The target was an ankyrin repeat protein from Phytophthora parasitica.

Target sequence: MGEAAEIGHPKVVQWLFTNRNEGCTPSAISYAAGFNHFEVVLFLHSQCHTDCMEEAALLTEENDYPEMRTWILEHYPALRDIVMEY

Starting minibinder sequence: HHHHRRGLTEEQLQRYFDFASEQFYLALGLLKKYKKEGASKEDIRDVEKAIEQTIKNMKKLAKIAKRRGYPKAEKYFEKRAKKSEKLFKAAQ

The predicted pose of the binder on its target:
């Protein structure tokens, strides 16, 4: 039972993010992180370089996903000034 | 005068809702394809779980819209989430 979060089928969820041209978009990565799809975040993070995690940090706060938010702030430390100050 | 730039804007929430809606219809289409092709119960259940997650995300966006004071977006998201639930039940 090697699951980290929700029991959804990771392959189908990953397919939804990657079977479109929009897989590496700011919206896709931010959505995945903001709704706690951690395996998708790791995959997209490895495929794409983006500064567009500000909205993900806000979404994880709104949705109360502190572990994902911590991961984001550790990997994008410049965001701390943006999300913590505001 | 203090300046608040906390939280998501209504436009940002709408973009995330559009993304969730697209994911819902993609997954719903996959469910219908799997049922037509006679896919295993395990594969069908996995797609159903993905659909359930997209609907849950729509509902969470509605809650954020309510919390941020965007009643037009909140009402729209709630209506669409309910429609999505009905479409999902009909496809099961």
């Amino acid at each position: 039972m090697g699951e980290a979060a929700e029991i959804g089928h990771p392959k189908v969820v990953q397919w939804l993010f990657t079977n479109r041209n929009e897989g590496c978009t700011p919206s896709a990565i931010s959505y995945a992180a903001g709704f706690n799809h951690f395996e998708v975040v790791l995959f997209l993070h490895s495929q794409c370089h983006t500064d567009c995690m500000e909205e993900a940090a806000l979404l994880t706060e709104e949705n109360d996903y502190p572990e994902m938010r911590t991961w984001i702030l550790e990997h994008y430390p410049a965001l701390r000034d943006i999300v913590m100050e505001y | 005068h203090h300046h608040h730039r906390r939280g998501l804007t209504e436009e940002q929430l709408q973009r995330y809702f559009d993304f969730a809606s697209e994911q819902f219809y993609l997954a719903l289409g996959l469910l219908k394809k799997y049922k037509k092709e006679g896919a295993s119960k395990e594969d069908i259940r996995d797609v159903e779980k993905a659909i359930e997650q997209t609907i849950k995300n729509m509902k969470k966006l509605a809650k954020i819209a309510k919390r941020r004071g965007y009643p037009k977006a909140e009402k729209y998201f709630e209506k669409r989430a309910k429609k999505s639930e009905k479409l999902f039940k009909a496809a099961q």

All structures and binding outcomes described here were predicted computationally, and none was measured.

## Candidate 1

The binder received R to Y at position 6, Q to K at 53 and R to Y at 67. The original residues had respectively touched the target's Y86, touched H37 and formed a salt bridge with E62. The combination was predicted to be strongly detrimental. No reliable binding arrangement emerged; losing the salt bridge may have contributed, but no mutation was isolated.

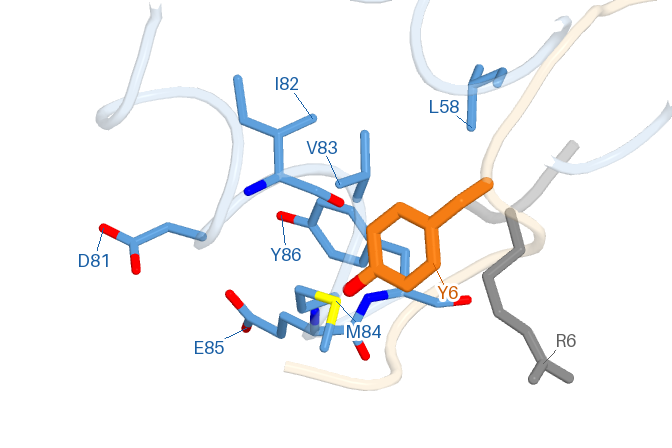
R to Y at position 6, superimposed on the earlier pose near target E85 and Y86, with the old side chain gray, the new one orange and target residues blue. Here and below, any dashes link polar atoms that lie close in one sampled model; the discussion ignores those that don't recur across predictions.

## Candidate 2

The mutation K to S at position 49 replaced a residue with no consistent target contact. The variant was predicted to perform on par with the best design so far and was not kept. Serine only grazed the target's H9, suggesting a peripheral position.

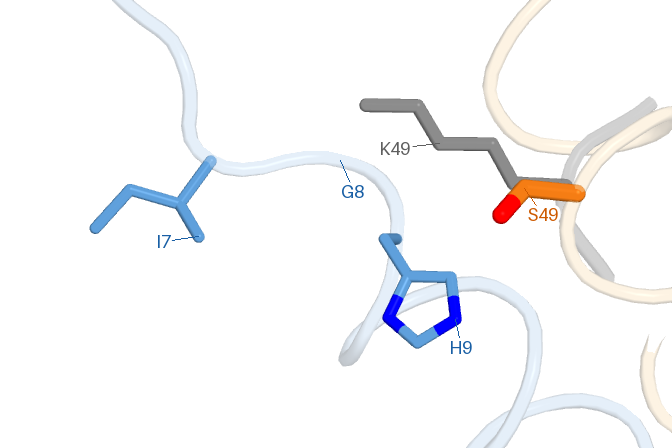
K to S at position 49, with target I7, G8 and H9.

## Candidate 3

F to V at position 19 accompanied K to H at 60. F19 had rested against the target's F17, A28 and Y31, while K60 had touched F35 and hydrogen-bonded to Y65. Together, the mutations strongly disfavored predicted binding. The complex could not be modelled reliably, and either change might have been responsible.

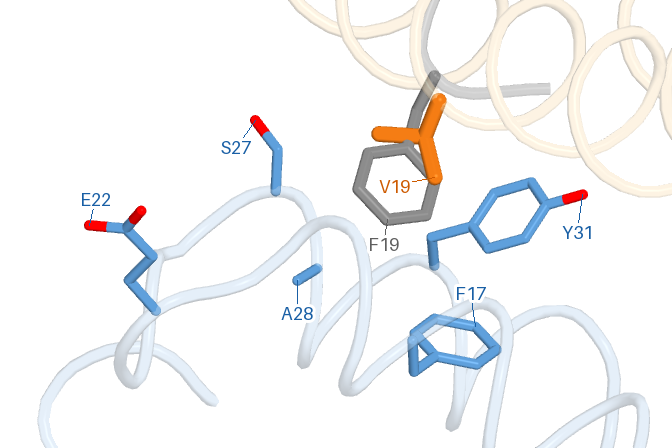
F to V at position 19, with target F17, A28 and Y31.

## Candidate 4

F to A at position 19 removed only the ring lying against the target's F17, A28 and Y31. This was expected to leave the binder far less able to bind. No dependable pose remained, plausibly because a methyl group could not cover that hydrophobic patch.

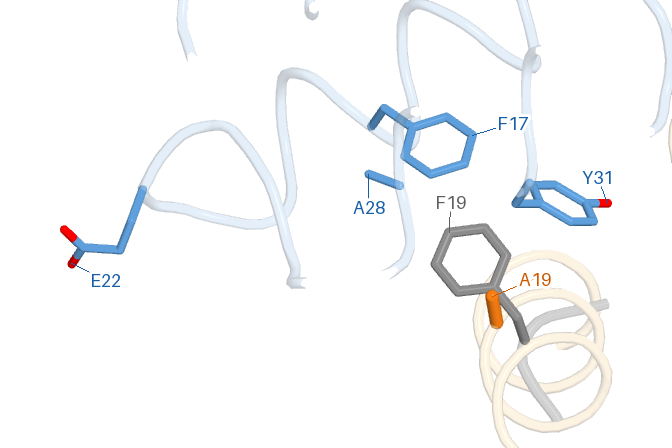
F to A at position 19, with target F17, A28 and Y31.

## Candidate 5

This candidate combined F to Y at position 19, K to L at 60 and R to Q at 68. Besides the contacts of F19 and K60 already described, it affected R68's salt bridge with the target's E62. The computed effect was detrimental, and the pose was uncertain. An added hydroxyl at the hydrophobic patch and the loss of two positive charges were both possible causes.

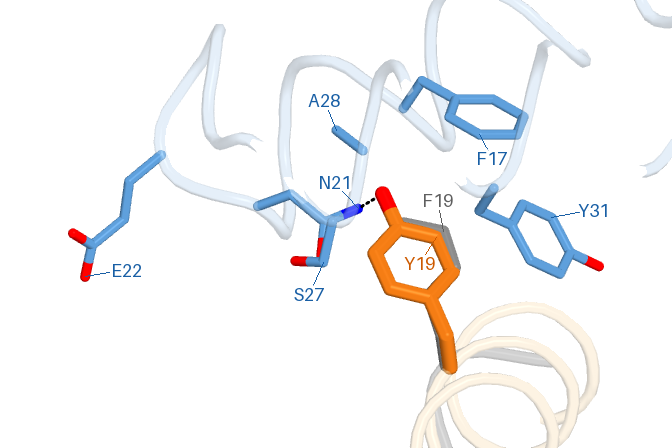
F to Y at position 19, with target F17, S27, A28 and Y31.

## Candidate 6

N to L at position 57 replaced a second-helix residue that hydrogen-bonded to the target's Y31 and lay against Y31 and F35. The variant was predicted to perform worse than the best design so far. Its placement was unresolved, perhaps because leucine, although similar in size, cannot make that hydrogen bond.

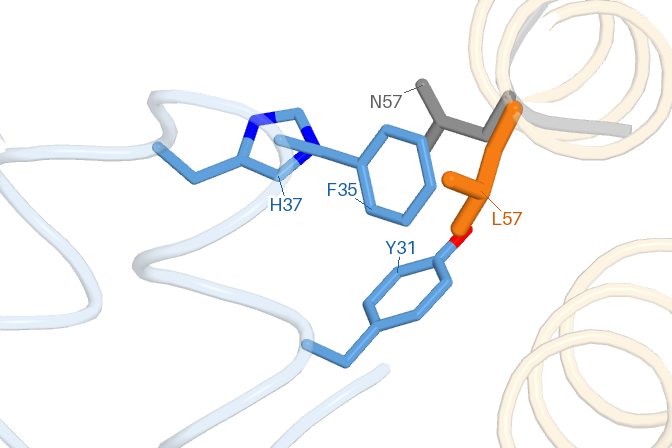
N to L at position 57, superimposed on the earlier pose beside target Y31, F35 and H37.

## Candidate 7

Y to F at position 16 was paired with A to T at 20, both in the first helix. Y16 had contacted the target's S27, S30, Y31 and L59 and hydrogen-bonded to E55; A20 had touched Y31. The pair disfavored binding in the prediction and gave no trustworthy pose. Threonine may have crowded Y31, although its effect could not be separated from that of phenylalanine.

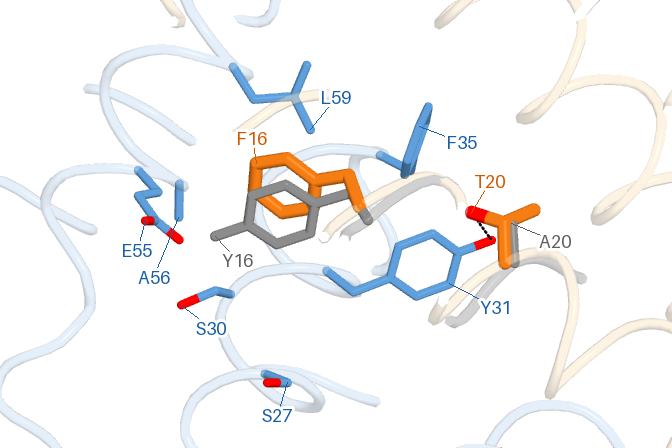
Y to F at position 16 and A to T at 20, with target S30, Y31, E55 and L59.

## Candidate 8

Y to K at position 16 replaced the same tyrosine, while Q to T at 23 replaced a residue that touched the target's L16 and F17 and hydrogen-bonded to that leucine's backbone. The binder was expected to be less able to bind. With no reliable complex, a charge beside the target's L59 and a shorter reach at position 23 remained competing explanations.

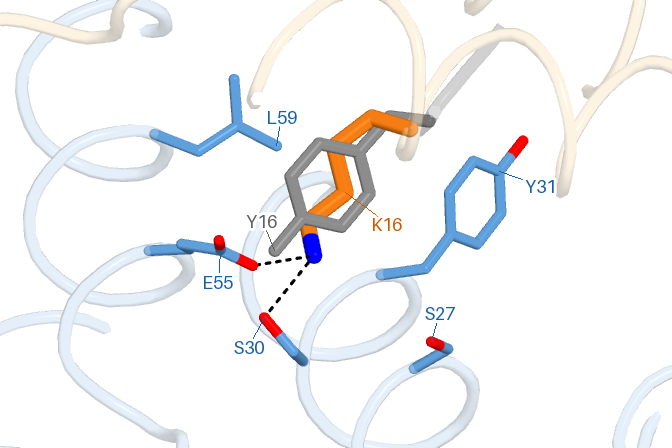
Y to K at position 16, with target Y31, E55 and L59.

## Candidate 9

Y to L at position 16 exchanged the ring, and its hydrogen bond to the target's E55, for an aliphatic side chain. The mutation was predicted to be beneficial and was carried forward. Leucine contacted the target's S30, Y31 and L59, and binder F19 gained contacts with R20 and S27. Meanwhile, binder R6 lost the target's Y86, L8 lost E55, and Q12 lost its hydrogen bond to E55. A smaller hydrophobic residue may have let the helix settle more favorably, outweighing these losses.

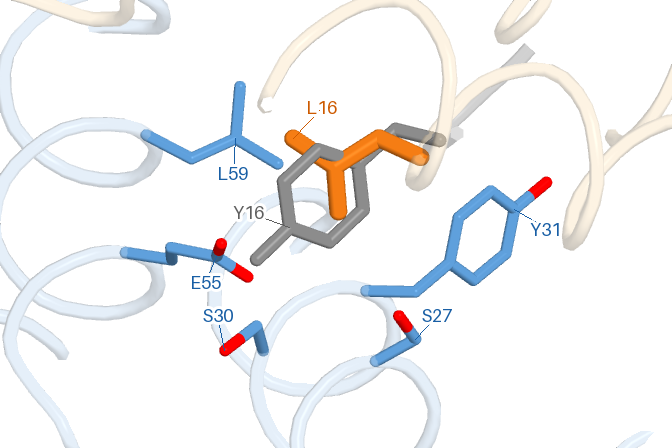
Y to L at position 16, with target S30, Y31, E55 and L59.

## Candidate 10

N to V at position 57 replaced the amide bonded to the target's Y31, beside F35. Predicted performance fell far below that of the best design so far, with no credible pose. Like leucine, valine lacks a polar group, and its branching near the backbone may also have strained the helix.

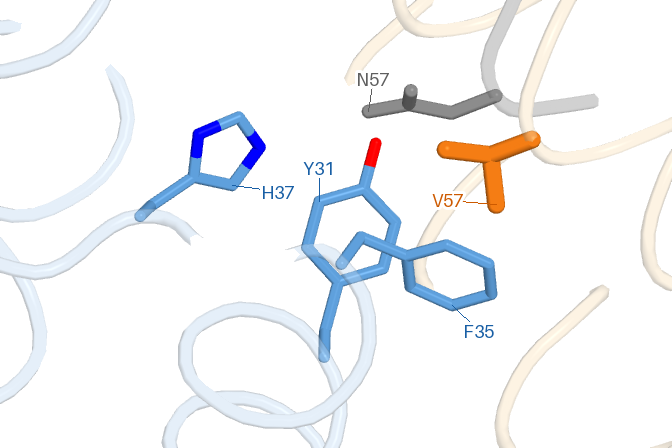
N to V at position 57, with target Y31, F35 and H37.

## Candidate 11

E to Y at position 22 replaced the binder's salt-bridge partner for target R20. The mutation disfavored modelled binding. Tyrosine instead touched and hydrogen-bonded to the target's own E22, while binder F19 lost contact with R20. The new bond apparently did not compensate for the charge pair.

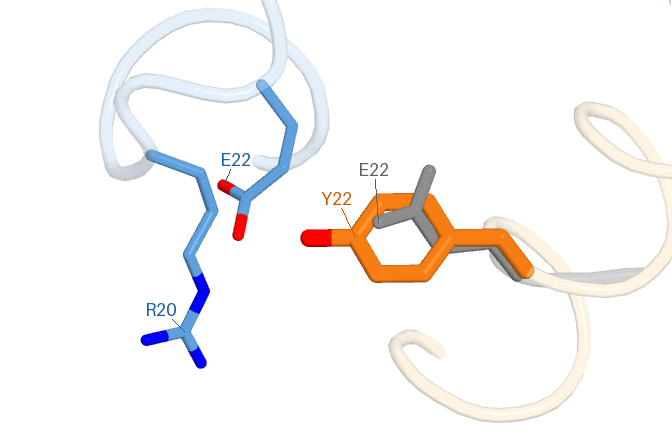
E to Y at position 22, with target R20 and E22.

## Candidate 12

Q to L at position 23, K to S at 49 and K to N at 60 were introduced together. In the best design so far, Q23 touched the target's L16, K49 touched H9, and K60 touched F35 and hydrogen-bonded to Y65. The resulting binder was expected to be better able to bind, and all three mutations were retained.

L23 reached the target's L16, F17 and Y31, and S49 stayed against H9. N60 kept F35 but hydrogen-bonded to N63, and binder L16 gained contact with E55. Broader hydrophobic packing or the new bond could explain the gain. The serine had earlier appeared neutral alone, but the other two mutations were never separated.

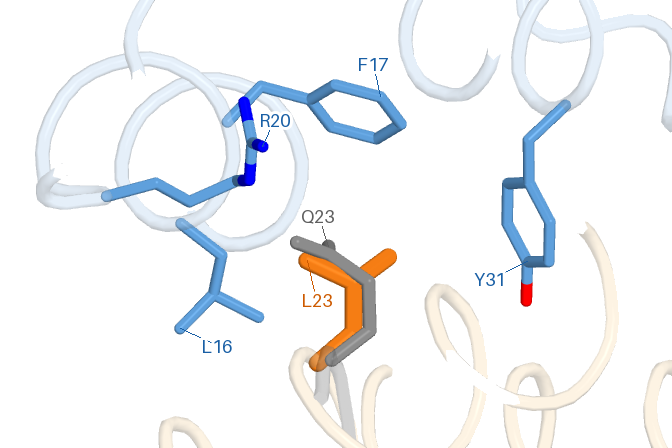
Q to L at position 23, with target L16, F17 and Y31.

## Candidate 13

The mutations were F to Y at position 19, D to V at 46 and T to R at 54. F19 had contacted the target's F17, R20, S27, A28 and Y31, D46 had touched G8, and T54 had grazed Y31. The predicted effect was strongly detrimental.

Y19 kept all those partners except R20, V46 met the target's H9 and V12, and R54 hydrogen-bonded to Y31 and H37; binder L16 lost E55. These contacts did not explain so large a decline, although a poorly accommodated hydroxyl would also fit the earlier tyrosine variant.

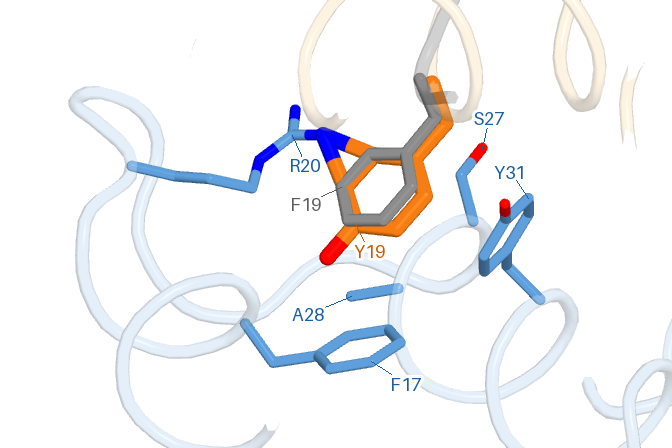
F to Y at position 19, with target F17, R20, A28 and Y31.

## Candidate 14

This candidate carried H to K at position 4, Q to E at 12 and N to D at 57. H4 had brushed the target's E85, Q12 had brushed E55 and L58, and N57 had bonded to Y31 beside F35. It was predicted to perform far worse than the best design so far.

K4 made no stable contact, and E12 placed a negative charge against the target's E55. Binder Q53 gained H37, while binder L16 lost E55. D57 preserved the asparagine's contacts, so repulsion at position 12 or partial burial of charge at 57 may have been responsible.

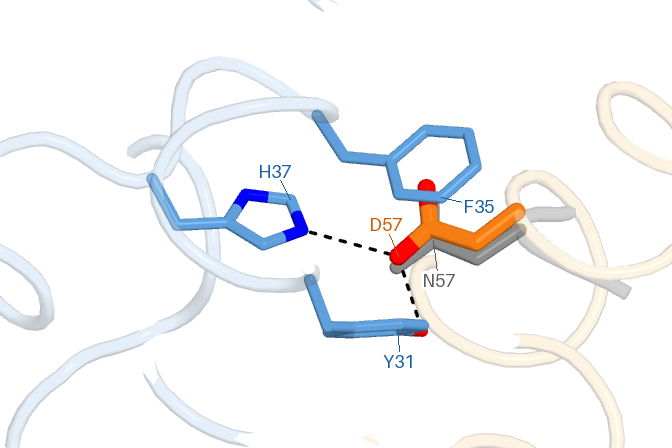
N to D at position 57, with target Y31, F35 and H37.

## Candidate 15

F to R at position 19 and R to E at 68 replaced, respectively, the ring on the target's hydrophobic patch and a salt-bridge partner of its E62. They strongly disfavored predicted binding and left the pose undetermined. Arginine near the target's R20 and glutamate near E62 could each have introduced repulsion.

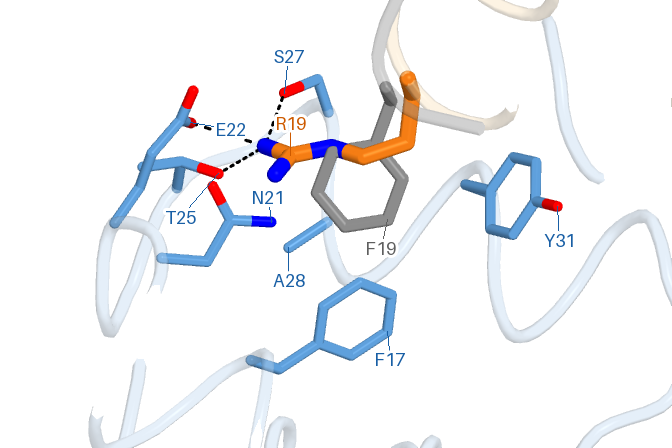
F to R at position 19, with target F17, A28 and Y31.

## Candidate 16

F to V at position 17 and Q to E at 53 changed two binder residues that then had no consistent target contact. The binder was expected to be better able to bind, and both were kept. V17 remained out of contact, whereas E53 lay against the target's H9 and hydrogen-bonded to H9 and H37. Binder L23 lost the target's L16, and R68 lost its salt bridge with E62. The histidine bonds offered a likely explanation, although an indirect contribution from valine could not be excluded.

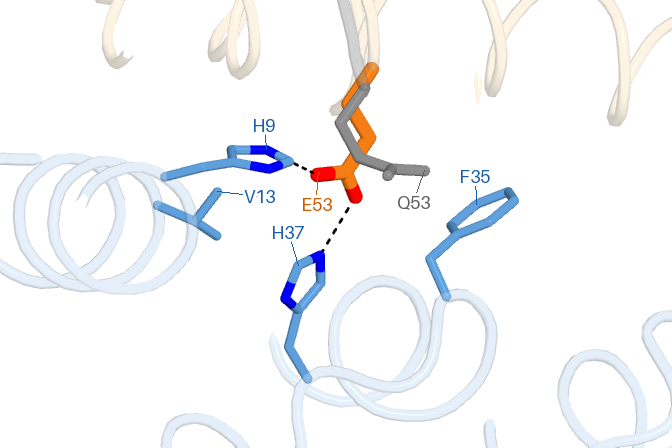
Q to E at position 53, with target H9 and H37.

## What the predictions favored

Candidate 16 was the best design overall and was predicted to bind far better than the starting binder. It carried the mutations of candidates 9, 12 and 16.

Final sequence: HHHHRRGLTEEQLQRLVDFASELFYLALGLLKKYKKEGASKEDIRDVESAIEETIKNMKNLAKIAKRRGYPKAEKYFEKRAKKSEKLFKAAQ

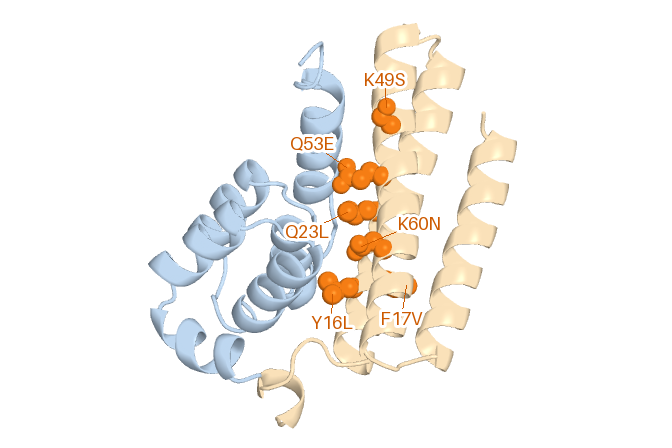
The final complex, with the target pale blue, the binder pale orange and the mutated side chains as orange spheres.

The predictions favored hydrophobic packing by the binder's first helix around the target's Y31: phenylalanine at position 19, leucine at 16, and alanine and leucine at 20 and 23, the last two judged only in combinations. They also favored asparagine at 57, bonded to Y31, and glutamate at 22, paired with target R20. With less direct support, they favored glutamate at 53 between the target's H9 and H37, asparagine at 60 near F35 and N63, and arginine at 67 opposite E62. Position 49 tolerated either lysine or serine.

The clearest changes to avoid were shrinking binder F19, making position 57 nonpolar and breaking the salt bridge at 22. Every other candidate altering position 19 also fared worse in the predictions, as did those placing acidic residues opposite the target's E55 or E62, though always alongside other mutations.